Student: The target is a sigma factor from Lactococcus lactis subsp. cremoris, possibly just one domain of it. What kind of site does it offer a minibinder?

Target sequence: MVNLKEYENKVNDYAIEITKYLISRGSQLIDAEDAVQDTLVKILSLDIFIEPDKLRAFMYRTSIRTYINSYNRSKHYQKIIANCKMKLATLRE

Starting binder sequence: MSEEDEEIIKAIKQLINFIGEYDPEAGHAAGLLLKYLLSNSERSFDRLVRFVQKLQKFLKKKGKSDPGFDEKVDKRIEKIKKKLEKLKKKNQ

Structure prediction before any mutation:
């Protein structure tokens, strides 16, 4: 049985986890937050339910793709982007 | 600076409450976006500007709009942005 509050808590927890991941790869907080907030906007605006066992991978993939798309042309971010592409390759969904 | 940060956050909370009076589902979702932002202790005007922009994007994606309500929301957002610009200038 899925509790709506528990689902929202997981969304928030994964958002924080992904933010910390991007920072650990060298991202500034504001850039990491930008990508993660786009993911949250997608989840909250589409009123879709993502199966709990697929939620984490979806949020990682979406956030990383957004980050890469936003900063791909900058040499400043190239090392971060390379690491993110490696992470993305390990995600099935 | 921390007092000024709290004033802006209070204005954002008042905006979210205003949204929730019109569209409770949108207000709740906006509150979750704010909860995420506040989970990090760093305060900066640039983060608040980015958040206000994301809130605008979210409201447009919800797709349901009353032109009068949307205009009131946009005016409140522009007031918050203008105050943020003044505070950034003051701290330089």
């Amino acid at each position: 049985m899925v509790n709506l509050k528990e689902y929202e808590n997981k969304v928030n927890d994964y958002a924080i986890e992904i933010t910390k991941y991007l920072i650990s790869r060298g991202s500034q907080l504001i850039d990491a937050e930008d990508a993660v907030q786009d993911t949250l906007v997608k989840i909250l605006s589409l009123d879709i339910f993502i199966e709990p066992d697929k939620l984490r991978a979806f949020m990682y993939r979406t956030s990383i793709r957004t980050y890469i798309n936003s900063y791909n042309r900058s040499k400043h971010y190239q090392k971060i982007i390379a690491n993110c592409k490696m992470k993305l390759a390990t995600l099935r969904e | 600076m921390s007092e000024e940060d709290e004033e802006i956050i209070k204005a954002i909370k008042q905006l979210i409450n205003f949204i929730g009076e019109y569209d409770p589902e949108a207000g709740h979702a906006a509150g979750l976006l704010l909860k995420y932002l506040l989970s990090n202790s760093e305060r900066s005007f640039d983060r608040l500007v980015r958040f206000v922009q994301k809130l605008q994007k979210f409201l447009k994606k919800k797709g349901k709009s009353d032109p009068g309500f949307d205009e009131k929301v946009d005016k409140r957002i522009e007031k918050i942005k203008k105050k943020l610009e003044k505070l950034k200038k003051k701290n330089q």

Tutor: The site is mostly helical. The target's Ala15, Ile16, Val36, Leu40, Val41 and Leu44 form a hydrophobic surface, with Leu29 and Ile30 at one end and acidic residues such as Glu8, Glu33, Asp34 and Asp38 alongside. The binder meets it with helices 2 and 3 and the loop between them. All the structures and outcomes we discuss are computed predictions rather than laboratory measurements.

Student: Each round makes a replacement in the parent, the best design so far. What does R50K do in helix 3?

Tutor: It is computed to be about neutral, so the parent stays. Binder Arg50 rests against target Ile30 and forms a salt bridge with Asp34. Lysine keeps both interactions and also packs against Asp34, suggesting that either long, positive side chain can serve.

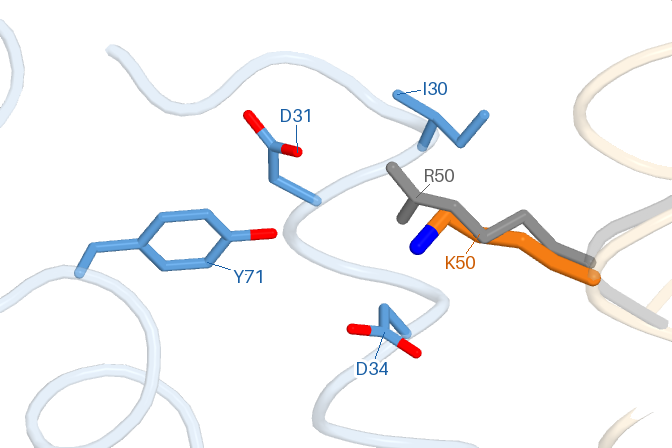
R50K near target Ile30, Asp31 and Asp34, with the old side chain in gray, the new one in orange and target residues in blue. The close-ups each come from a single predicted structure, whose polar contacts are dashed; a bond that most other predictions lack is treated as absent in the text.

Student: What about Y36H, in helix 2?

Tutor: That is computed to be strongly unfavorable. Binder Tyr36 lies among target Ala15, Ile16, Glu33, Val36, Gln37 and Leu40 and hydrogen-bonds to Thr19. Histidine retains only Ala15 and Ile16. The smaller, more polar ring probably cannot fill this space or reach Thr19.

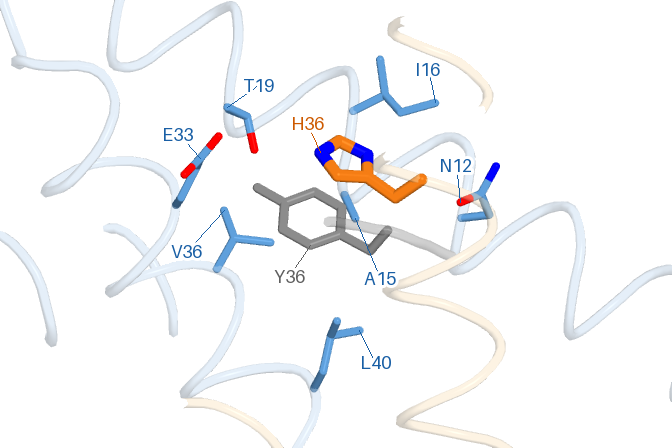
Y36H among target Ala15, Ile16, Thr19, Glu33, Val36 and Leu40.

Student: And S39W, at the end of that helix?

Tutor: It too is computed to be strongly unfavorable. Binder Ser39 sits against target Ile16, whereas the tryptophan variant cannot be placed on the target with confidence. The bulky indole may lack room, though there are no reliable new contacts to confirm that.

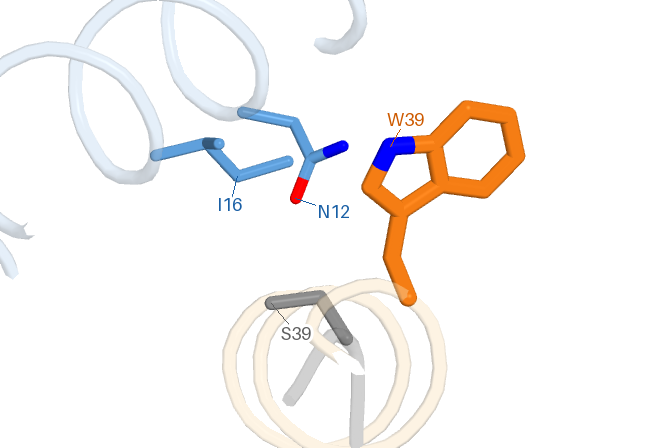
S39W beside target Asn12 and Ile16.

Student: How does H28Y fare, earlier in helix 2?

Tutor: This replacement is computed to be strongly unfavorable. Like binder His28, tyrosine hydrogen-bonds to target Glu8, and it adds packing there. Elsewhere, binder Asn40 gains a hydrogen bond to target Glu33, while binder Lys57 loses its salt bridge to target Asp38. These mixed changes do not explain so large a setback.

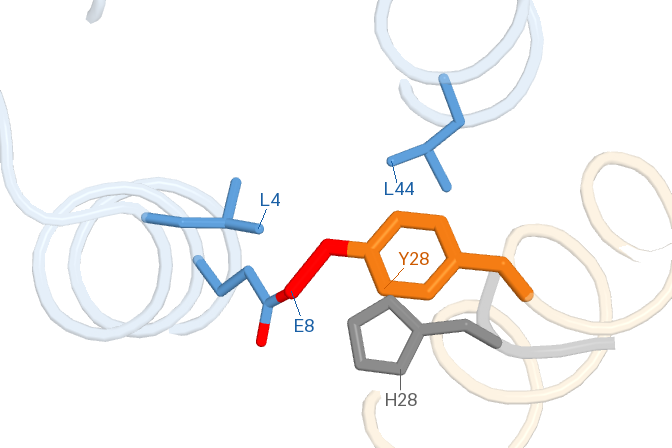
H28Y with target Leu4, Glu8 and Leu44.

Student: What happens next door with A29R?

Tutor: The effect is computed to be strongly unfavorable. Binder Ala29 sets its methyl group against target Leu44, and with arginine no dependable arrangement of the complex emerges. A long, charged side chain is likely a poor match for this close hydrophobic contact.

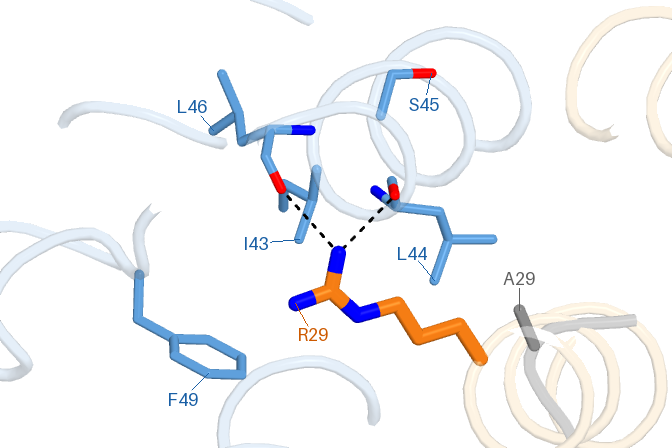
A29R near target Ile43, Leu44, Ser45, Leu46 and Phe49.

Student: What does H28R give?

Tutor: It is computed to be favorable, and this variant becomes the parent. Where histidine made a hydrogen bond to target Glu8, binder Arg28 makes a salt bridge and packs against both Glu8 and Leu4. A flexible, positive side chain plausibly suits this spot better than either ring. Target Val41 also gains contact with binder Lys57 and loses it with binder Leu33.

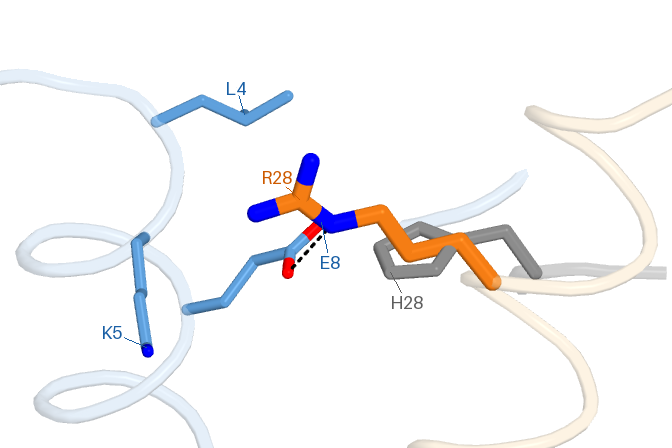
H28R alongside target Leu4, Lys5 and Glu8.

Student: With Arg28 carried forward, what does E42M do in the loop?

Tutor: It is computed to be unfavorable. Methionine touches target Leu29, as binder Glu42 does. Binder Leu33 regains target Val41 and binder Asn40 hydrogen-bonds to target Glu33, but binder Phe58 loses target Ser45. The contacts offer no clear cause.

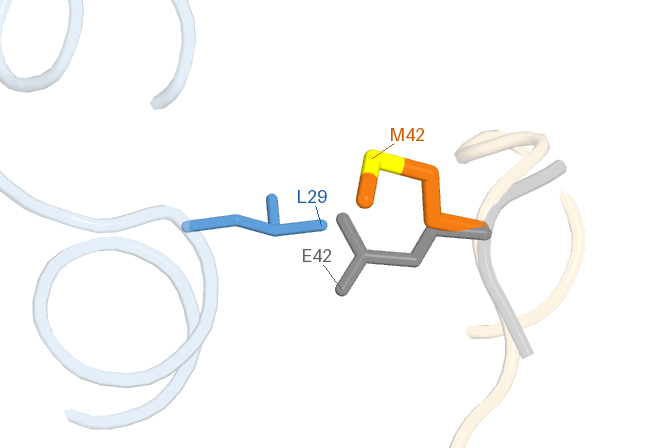
E42M next to target Leu29.

Student: How about L32I, in helix 2?

Tutor: Isoleucine is computed to be unfavorable. It keeps the contacts of binder Leu32 with target Glu8 and Leu44. However, binder Lys57 loses target Asp38 and Val41, even as binder Leu33 picks up Val41. Branching close to the backbone may alter how the helices settle on the target.

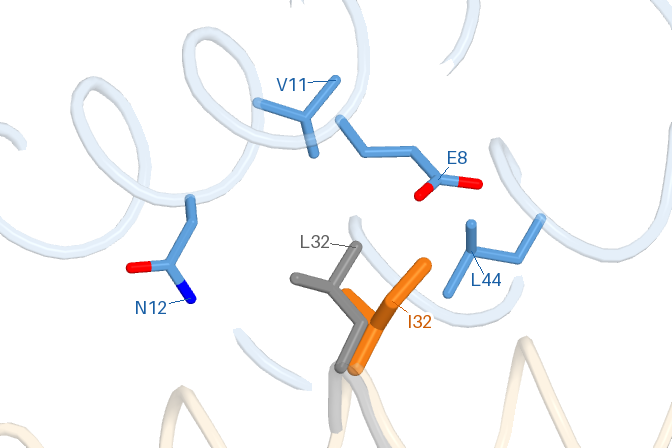
L32I with target Glu8, Val11, Asn12 and Leu44.

Student: And L32Y at the same position?

Tutor: That one is computed to be strongly unfavorable. Tyrosine keeps leucine's partners and adds a hydrogen bond to target Glu8. Yet binder Arg28 stops packing against Glu8, and target Asp34 loses its salt bridge with binder Arg50 and its packing with binder Lys54. Both rounds suggest that leucine's shape best accommodates the surrounding interface.

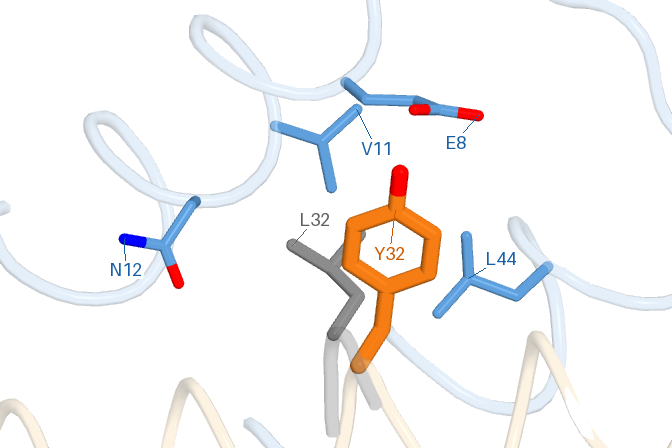
L32Y with target Glu8, Val11, Asn12 and Leu44.

Student: What comes of L33P, one residue along?

Tutor: It is computed to be unfavorable. Binder Leu33 lies against target Leu40 and Leu44, but proline finds no lasting partner and the binder shifts. New contacts form with target Leu4, Lys5 and Leu29, while binder Arg28 loses target Glu8 and binder Leu32 loses target Leu44. Proline lacks a backbone amide hydrogen, so it may distort the helix as well as remove packing.

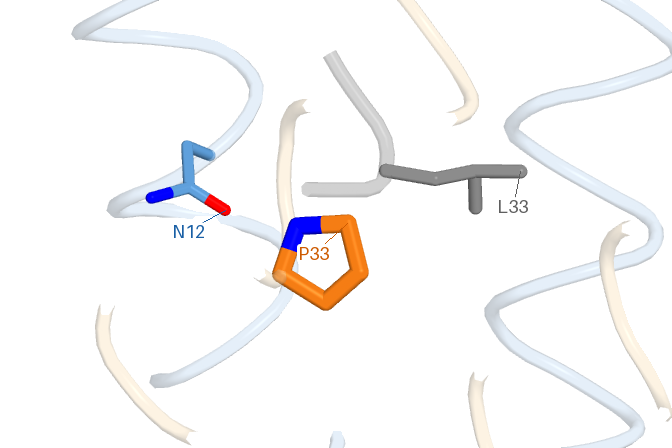
L33P near target Asn12, with the old binder laid onto the new pose.

Student: Over in helix 3, what does F58V do?

Tutor: Valine is computed to be strongly unfavorable. Binder Phe58 spans target Val41, Leu44 and Ser45, and the variant has no trustworthy placement. A short, branched side chain probably cannot cover the patch as the ring does.

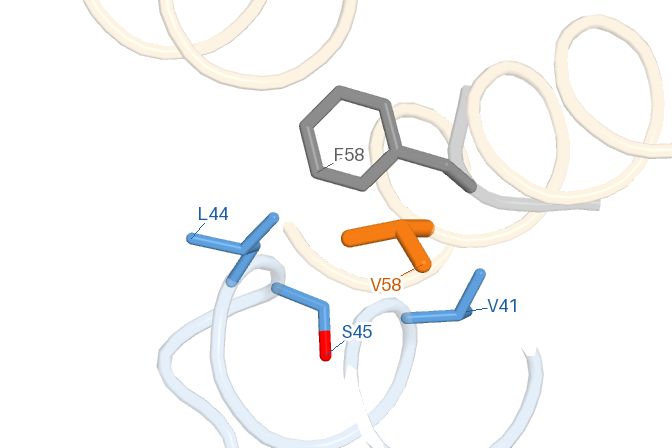
F58V with target Val41, Leu44 and Ser45, the variant laid onto the parent's pose.

Student: And F58L?

Tutor: Again the replacement is computed to be strongly unfavorable. Of phenylalanine's partners, leucine keeps only target Ser45. Binder Leu33, Ser39 and Asn40 also lose target Leu44, Ile16 and Leu29, respectively. Hydrophobic character alone seems insufficient without the ring's reach and breadth.

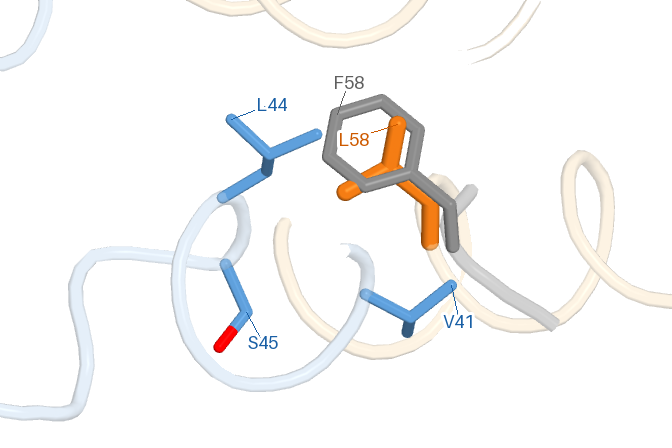
F58L beside target Val41, Leu44 and Ser45.

Student: What is the outcome of R47H, earlier in helix 3?

Tutor: It is computed to be strongly unfavorable. Binder Arg47 touches target Leu29 and forms a salt bridge with Glu33. Histidine packs against target Leu29, Ile30 and Glu33, but trades the salt bridge for a hydrogen bond. Binder Glu42, Lys54 and Phe58 lose packing, while Leu33 and Asn40 gain contacts. The positive charge may matter more than the added local packing.

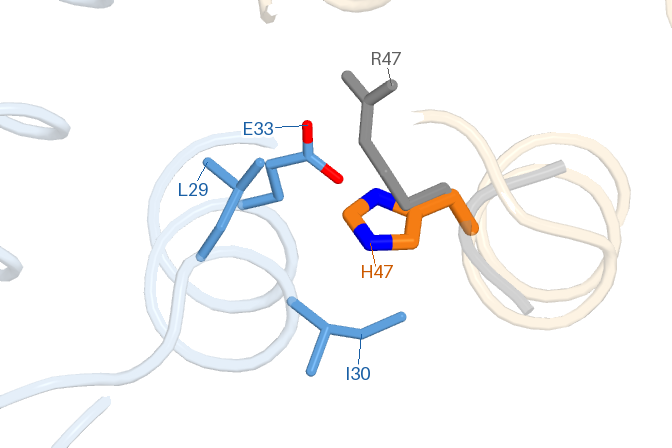
R47H with target Leu29, Ile30 and Glu33.

Student: Back in the loop, how does E42I fare?

Tutor: This round is computed to be strongly unfavorable. Unlike glutamate, isoleucine holds no steady contact with target Leu29, and binder Asn40 and Arg47 lose that residue too, although binder Leu32 gains target Val11. Since methionine also does worse, the loop may prefer a polar residue, with isoleucine's branching perhaps adding strain.

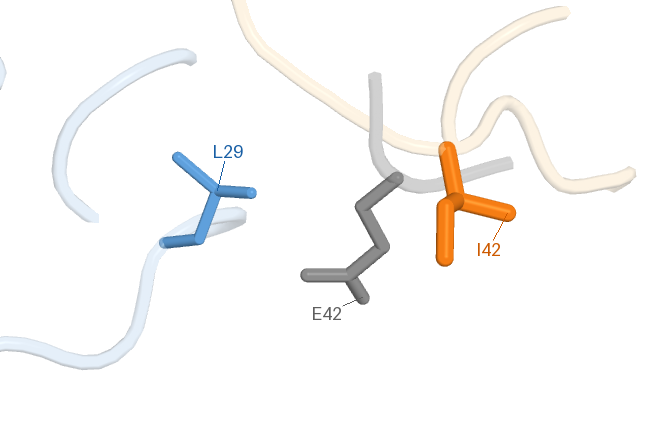
E42I near target Leu29.

Student: What about L33D, in helix 2?

Tutor: Aspartate is computed to be strongly unfavorable. Binder Leu33 faces target Leu40 and Leu44, and after the replacement the binder's position is uncertain. Burying a carboxylate among leucines is likely costly. As with proline, a well-placed hydrophobic side chain is gone.

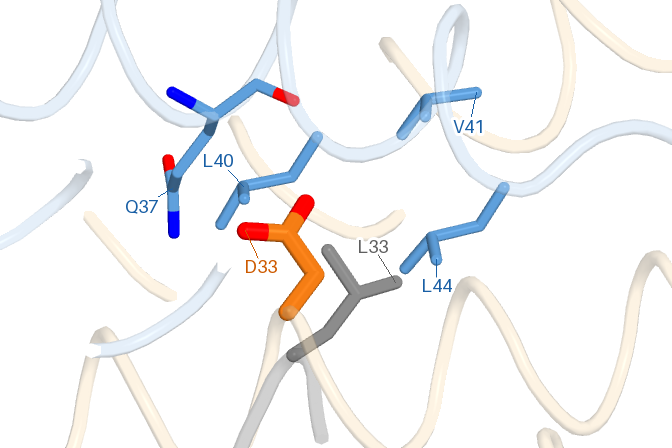
L33D with target Gln37, Leu40, Val41 and Leu44.

Student: What does K61R do, in helix 3?

Tutor: It is computed to be roughly neutral and is not carried forward. Binder Lys61 touches target Ser45. Arginine keeps that contact, hydrogen-bonds to Ser45 and reaches target Leu46, but these additions bring no clear predicted benefit.

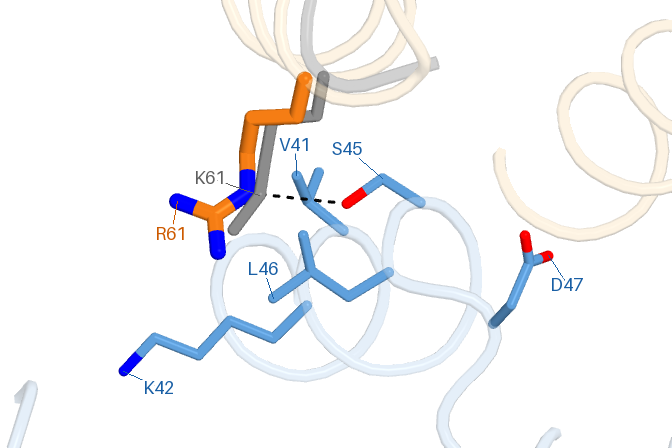
K61R near target Ser45, Leu46 and Asp47.

Student: And A29G, in helix 2?

Tutor: Glycine is computed to be favorable and joins the parent. Binder Ala29 packs against target Leu44, which Gly29 only grazes. That alone does not explain the gain, particularly as glycine usually destabilizes helices. Taken with the arginine result, it suggests that space is tight and removing the methyl group may let neighboring residues settle.

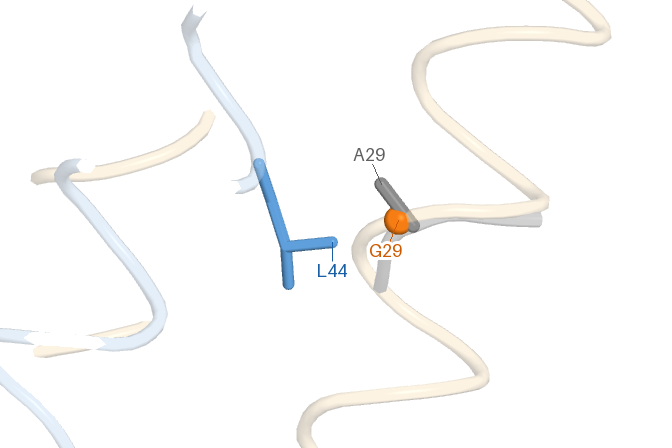
A29G beside target Leu44.

Student: Which design comes out best overall?

Tutor: The one carrying H28R and A29G. It is computed to be favorable relative to the start, and its interface is predicted with confidence.

Final binder sequence: MSEEDEEIIKAIKQLINFIGEYDPEAGRGAGLLLKYLLSNSERSFDRLVRFVQKLQKFLKKKGKSDPGFDEKVDKRIEKIKKKLEKLKKKNQ

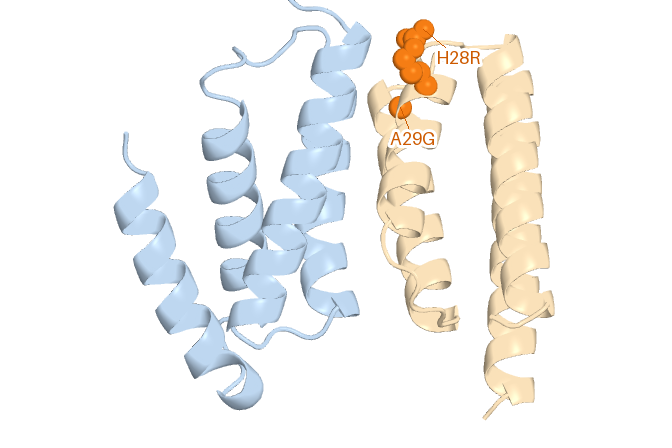
The final complex, with the target in pale blue, the binder in pale orange and the H28R and A29G replacements as orange spheres.

Student: So what does this target want from a binder?

Tutor: The predictions favor a closely fitted hydrophobic center. Binder Tyr36 fills the space around target Ala15, Ile16, Val36 and Leu40 and hydrogen-bonds to Thr19. Binder Leu32, Leu33 and Phe58 together cover target Leu40, Val41 and Leu44. Nearby, small residues are favored at binder positions 29 and 39.

Around that center, they favor long, positive side chains facing the target's acids: binder Arg47 at target Glu33, binder Lys54 and Lys57 around target Asp34 and Asp38, and arginine or lysine at binder position 50. Binder Arg28 is favored beside target Leu4 and Glu8, though in the final model it packs there without the salt bridge.

They argue against shrinking the binder's aromatic residues at 36 and 58, adding bulk at 29 or 39, reshaping Leu32, putting proline or a negative charge at 33, or making loop position 42 hydrophobic. Tyrosine at 28 and histidine at 47 are also disfavored despite their added contacts, so each replacement is best judged by its predicted effect on the whole interface.